# Side-chain swaps in a nanobody against a zinicin-like metallopeptidase

This site on a zinicin-like metallopeptidase from Eubacteriales mixes hydrophobic side chains with charges of both signs, spread over strands, loops and a stretch of helix. A binder has to cover the greasy parts without leaving polar groups buried and unpaired.

Target sequence: MNAFPDEERFTQILTECADELPDGLFDQLNLGIHVSPMVRTSEASQPQQALYVLGEYRKDAMGRSIVIYYGSFARLFSHLSEEALRSRMRETLRHELRHHLEHQGGEYDLEWEDHLQMEEYRARLQKK

Starting nanobody: QVQLQESGGGLVQAGGSLRLTCALSERFRGASVTGWFRQPPGKEREFVASLTWSLKTTHYTDSVKGRFTISRDNAENTLYLQMNSLKTEDTAVYYCAALVETPDSPPGAVYYWGQGTQVTVSS

Computed backbone of the complex, before any changes:
């Protein structure tokens, strides 16, 4: 019973995922990694097929951050065990961190990676 | 009215210390990110330090590492910046900032700013 963690436990799992990585990979991520309670959908969503955004790399006037959307995870992965959920969270965090690293190196790599991520997401949704 | 209010600025000699305080209204109790920025005379606003609530991690700009410490008192709903070993280059108006997201928030970050407090470091 109660397979899906609350926001506090989710954040603890995310912290453990972040701790697996060398601190230097987070250089210049001055606003850090944070958890948002929002359910975030992609602009590519259609009325009968929501496409959830799990994470986001943000760059704005305040700086650079990675956001992980707890609400989207709860909607998409409420059926997973905690171990499987951790694996999805790890994948999402590392994907967004890759955007951070590649953003410093090239804009086309960032756009290409977002495209590939969206295609994988759509494929998962079509299995339901 | 809901706002962020800085205090603790002033004039201090190089090598001295100050502690800045930012009072957060209740709406910011769950703020995802809080931080300090500064605007030196004649320059653009620049990042100083941040604290993420969710992961309780801190980040600092290189020029202040080892000298400044950001912290937050959740019971008092207050953000602090302890500034030690101050240099004349630290002279600036210091701003606190906060990001709050709720399930009802519109997409994208909305940052709230205080009015700023002047810190002047004399040689």

All structures and outcomes here are computed rather than measured, with each effect judged by comparing predicted interfaces. Each step modifies the incumbent, the best design so far, and is ranked against it. Numbering is sequential along each chain, not by an antibody scheme, and residues belong to the nanobody unless marked as the target's.

## Step 1: S50D/S105G

S50D/S105G ranks far worse than the starting design and yields no reliable pose. In CDR2, S50 hydrogen-bonds to the backbone of target N30, while S105 in CDR3 only grazes target M38. Aspartate may bury a charge where a hydroxyl fits, and glycine may loosen the loop, but their effects cannot be separated.

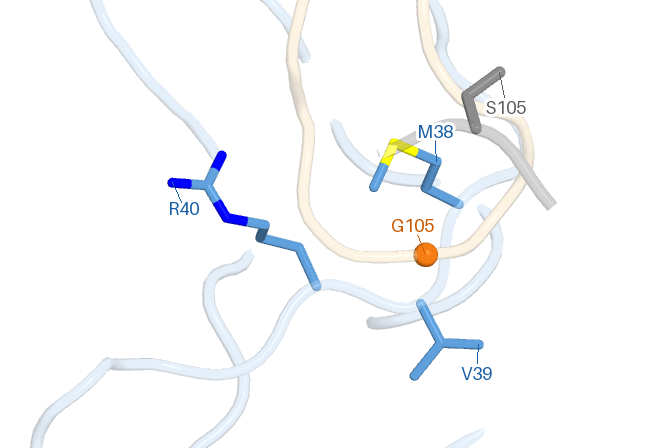
S105G overlaid on the earlier pose, with the old side chain in gray, the new residue in orange and target M38, V39 and R40 in blue. Only one of the repeated predictions is pictured each time, with dashes for its possible hydrogen bonds; the text follows the consensus of the predictions, so the two can differ.

## Step 2: E101R/Y111L

Predicted binding is sharply reduced by E101R/Y111L, both in CDR3. E101 hydrogen-bonds to target S36 and forms a salt bridge with target R58, and Y111 rests against target D60 and M62. The variant cannot be placed confidently. Replacing an ion pair with two neighboring positive charges is a plausible cause, though leucine may contribute.

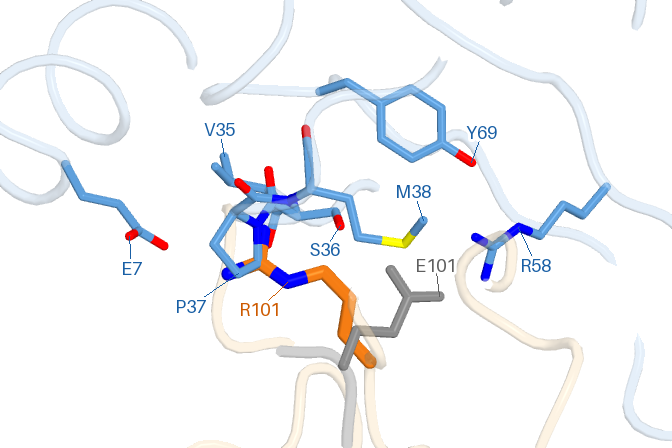
E101R overlaid on the earlier pose, near target S36, M38 and R58.

## Step 3: L55T/P106V

L55T/P106V brings a large predicted loss and an uncertain binding mode. L55 in CDR2 nestles against target T11 and I33, whereas P106 in CDR3 hardly reaches target M38. The shorter, more polar threonine probably gives up hydrophobic contact, and removing proline could also change the shape of CDR3.

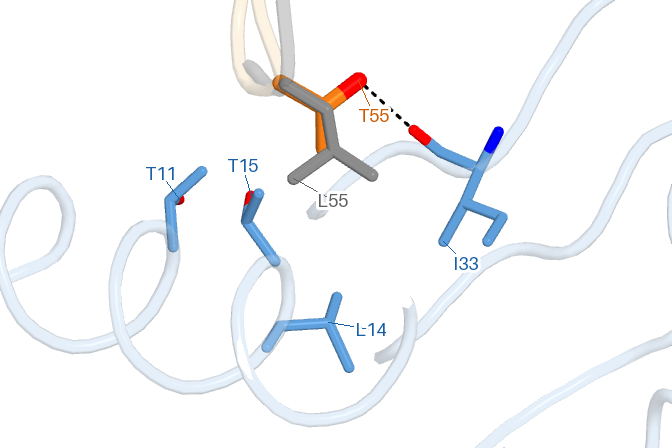
L55T beside target T11, L14, T15 and I33.

## Step 4: H59I/E101T

H59I/E101T is computed to be strongly unfavorable. H59 in CDR2 hydrogen-bonds to the backbone of target L29 and lies against target N30 and G32. No dependable pose emerges, but isoleucine has no side-chain group to make that bond, and threonine cannot replace the E101 salt bridge to target R58. Either loss could matter.

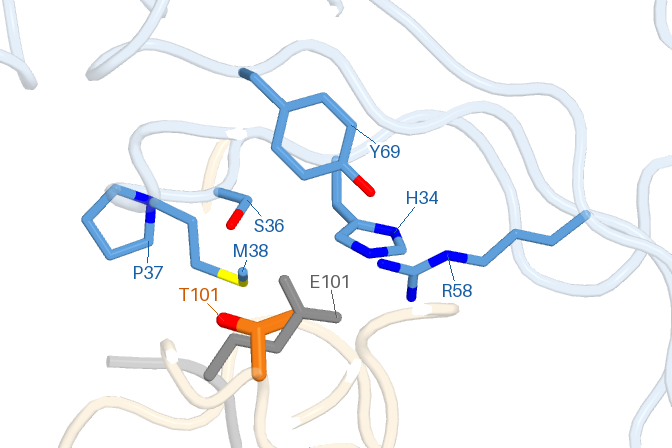
E101T superimposed on the earlier pose, with target H34, S36 and R58.

## Step 5: A109K/Y111Q

With A109K/Y111Q, predicted binding is essentially unchanged, and the pair is not kept. In CDR3, A109 skims target R58, while K109 finds no lasting partner. Q111 preserves the packing against target D60 and M62 and hydrogen-bonds to that aspartate, and S32 gains a hydrogen bond to target H34. The aromatic ring at position 111 therefore seems dispensable.

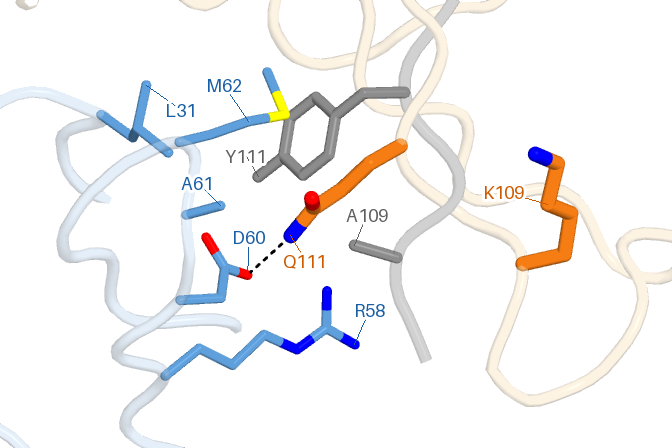
Y111Q and A109K with target R58, D60 and M62.

## Step 6: P103W

The single swap P103W ranks far worse. P103 in CDR3 sits against target P37, and with tryptophan the complex has no trustworthy arrangement. The indole may be too bulky, or the loop may depend on the way proline restricts its backbone.

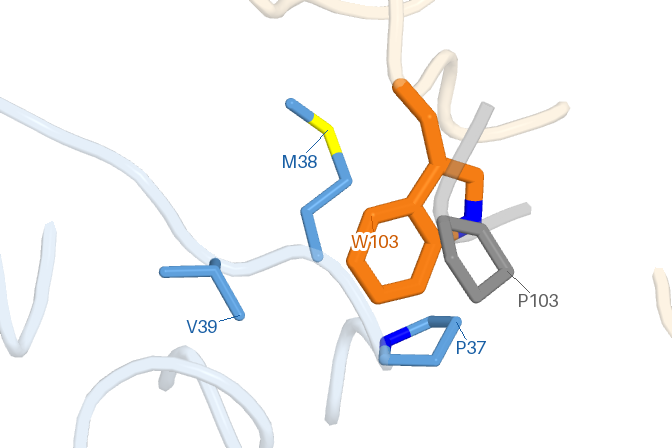
P103W overlaid on the earlier pose, beside target P37, M38 and V39.

## Step 7: S54A/S105Y

S54A/S105Y reduces predicted binding. S54 in CDR2 contacts target V35, but A54 merely brushes target T11. Y105 makes no consistent contact despite its size. Although P103 picks up packing against target M38, this apparently does not offset the cost of one or both swaps.

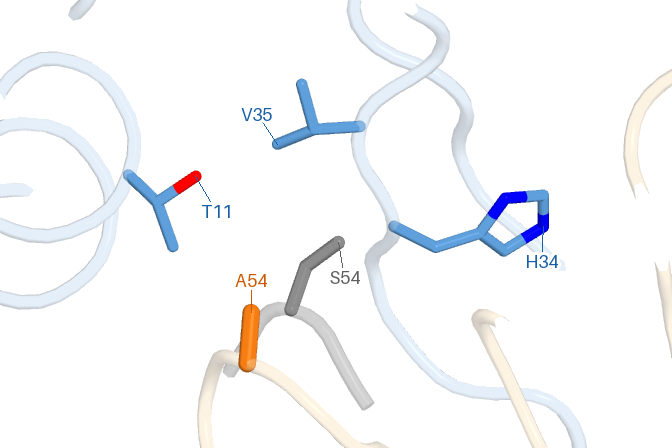
S54A with target T11, H34 and V35.

## Step 8: S32A/Y111L

S32A/Y111L is computed to be unfavorable, and its pose is unresolved. Alanine removes the hydroxyl of S32 in CDR1, which lies against target H34, while leucine puts a purely nonpolar side chain at the position facing target D60. Y111L has now appeared in two losing pairs, which casts suspicion on it without isolating its effect.

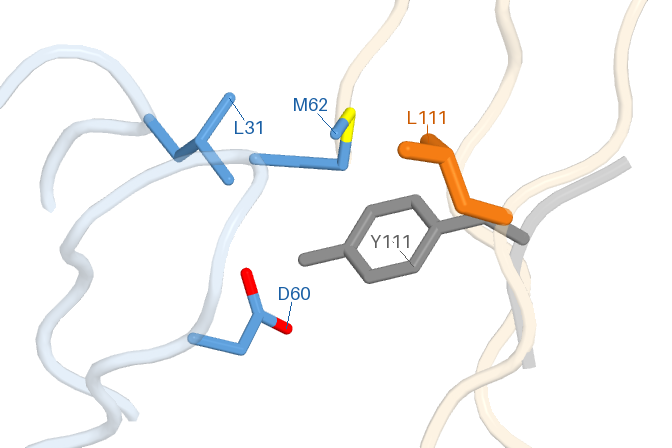
Y111L with target L31, D60 and M62.

## Step 9: T52V/P107N

T52V/P107N ranks better and replaces the starting design as the incumbent. In CDR2, T52 lies against target G32, whereas V52 meets target H34. In CDR3, the packing of P107 against target R40 gives way to glancing contacts between N107 and target R40 and R58.

Elsewhere, E101 gains a hydrogen bond to target H34 and packs against target H34 and S36, while S54 loses its packing against target V35. Valine exchanges a hydroxyl for a methyl group, which may suit the histidine ring, and asparagine may let CDR3 settle differently. The credit belongs to the pair.

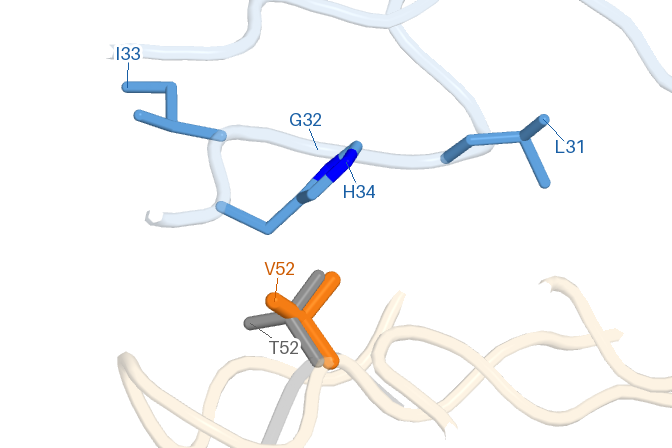
T52V beside target L31, G32, I33 and H34.

## Step 10: H59Y/P106L

Against the new incumbent, H59Y/P106L is a large predicted loss. H59 still lies along target N30 and G32, and P106 now has only marginal contact with target R40. With no credible pose to inspect, the possible explanations include tyrosine crowding the target loop and leucine relaxing a useful bend in CDR3.

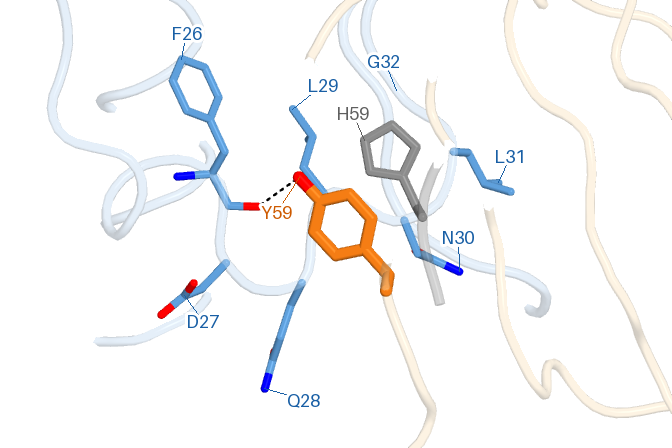
H59Y with target L29, N30, L31 and G32.

## Step 11: P103G

Predicted binding falls steeply with P103G, and the nanobody's placement becomes uncertain. In this incumbent, P103 leans on target M38. Glycine removes the side chain and frees the backbone. Since both a very large and a very small replacement fare badly, proline's shape and rigidity are the likely assets.

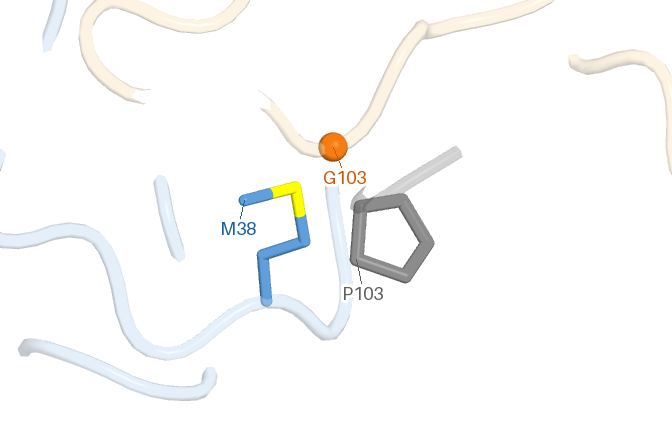
P103G next to target M38.

## Step 12: S32H/H59L

S32H/H59L ranks far worse, with no well-defined complex. Histidine at position 32 may crowd target H34, while leucine at 59 offers no polar group to the target loop around N30. Every variant that replaces H59 has lost heavily, although each carries a second swap.

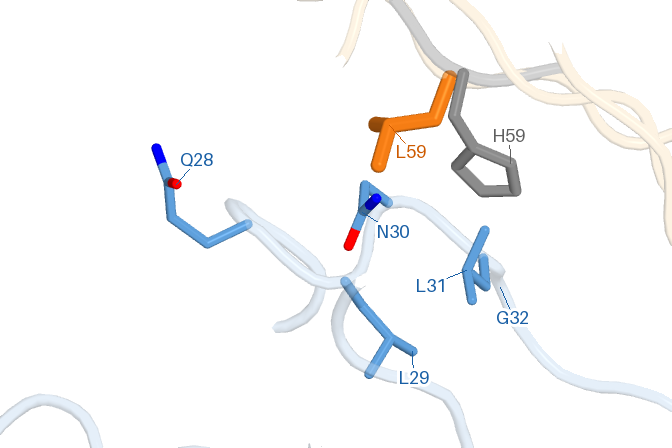
H59L superimposed on the earlier pose, near target L29, N30 and G32.

## Step 13: Y111K

Y111K improves predicted binding and is carried forward. In the incumbent, Y111 hydrogen-bonds to target D60 and packs against target D60 and M62. Lysine keeps both packing contacts and forms a salt bridge with the aspartate, while N107 gains a backbone hydrogen bond to target R58.

Lysine's methylene chain can plausibly stand in for the ring while its tip supplies a complementary charge. This reading fits the earlier paired swaps, in which polar, neutral glutamine accompanies little change and nonpolar leucine accompanies losses.

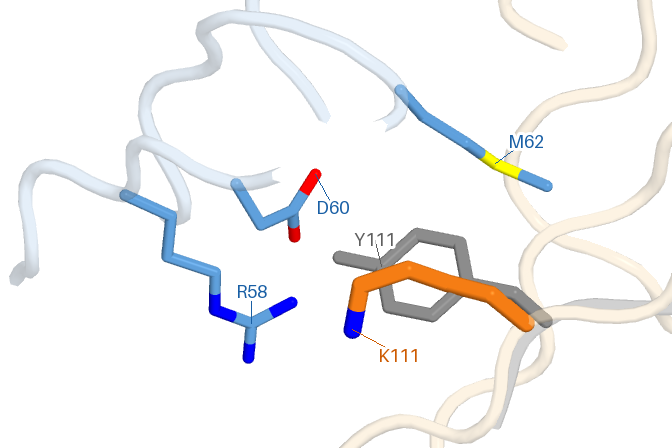
Y111K with target R58, D60 and M62.

## Step 14: L99I

L99I ranks about level with the incumbent and is not adopted. L99 in CDR3 lightly touches target L31, H34 and R58. Isoleucine settles against target M62 instead, while E101 loses its packing against target H34, so the changes may roughly cancel.

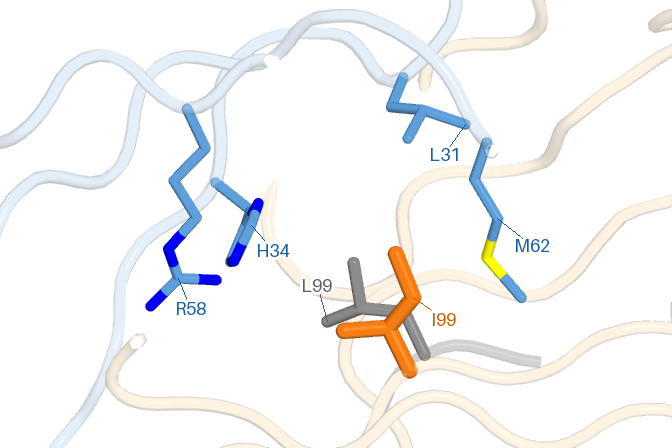
L99I among target L31, H34, R58 and M62.

## Step 15: T102S

T102S is computed to be roughly neutral, so threonine stays. Either residue at this CDR3 position only grazes target M38, suggesting that the methyl group contributes little. E101 again loses its packing against target H34, at no evident cost.

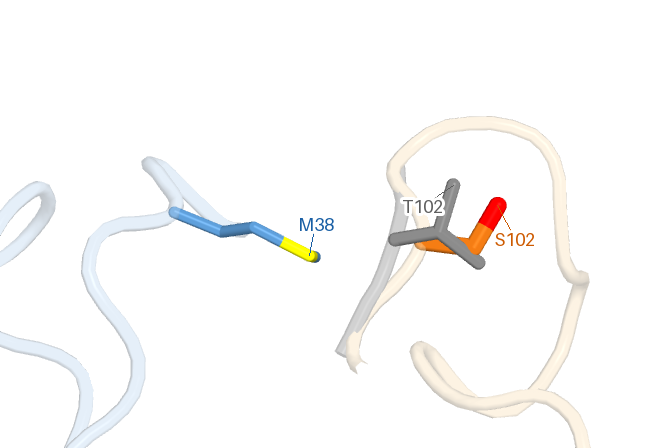
T102S near target M38, with the old binder laid onto the new pose.

## Step 16: L55F

L55F gives a predicted loss, and leucine is retained. Phenylalanine keeps the contacts with target T11 and I33 and adds target L14 and T15 on the helix. These contacts do not explain the result, though the rigid ring may fit less comfortably. Touching more residues does not guarantee a better rank.

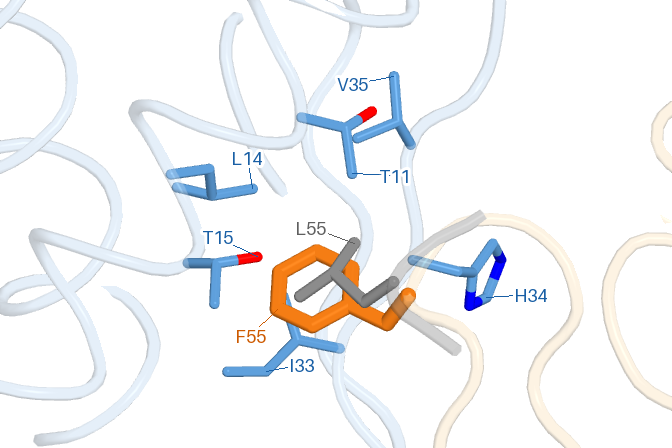
L55F with target T11, L14, T15 and I33.

## The resulting design: T52V/P107N/Y111K

The best design overall carries T52V/P107N/Y111K. It ranks far better than the start, and its interface is predicted with moderate confidence.

Final sequence: QVQLQESGGGLVQAGGSLRLTCALSERFRGASVTGWFRQPPGKEREFVASLVWSLKTTHYTDSVKGRFTISRDNAENTLYLQMNSLKTEDTAVYYCAALVETPDSPNGAVKYWGQGTQVTVSS

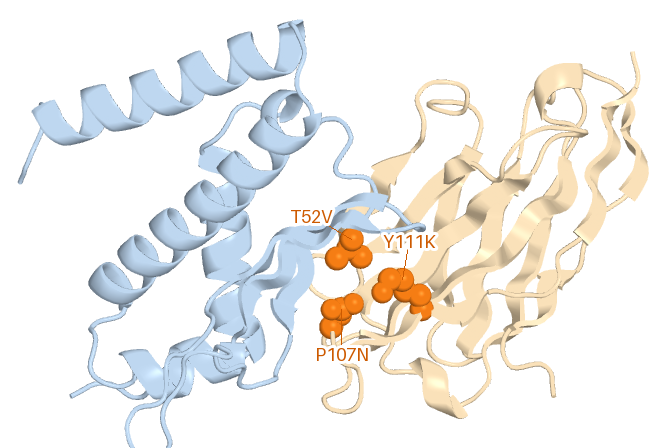
The final complex, with the target in pale blue, the nanobody in pale orange and the side chains of V52, N107 and K111 as orange spheres.

## What this target wants from a binder

The predictions favor complementary charges in CDR3: glutamate at 101 facing target R58 and H34, and lysine at 111 facing target D60. The lysine is the only gain traced to a single swap. They also favor proline at 103 against target M38 and, as a pair, valine at 52 against target H34 with asparagine at 107 near target R58.

In CDR2, a medium-sized aliphatic side chain at 55 appears to suit target T11 and I33. The small polar S50 and S54 hydrogen-bond to the target backbone at N30 and V35 respectively, and H59 covers target N30 and G32. In CDR1, the compact S32 and V33 meet target H34. The modelled interface also has F37, A97 and W113 around target M62, and F47 against target N30, although these four are never varied.

The clearest things to avoid are replacing P103 and enlarging L55 to phenylalanine. Paired swaps argue less directly against removing the negative charge at 101, adding one at 50, putting leucine at 111, or replacing S32, S54 or H59. Conservative swaps at 99 and 102 make little predicted difference.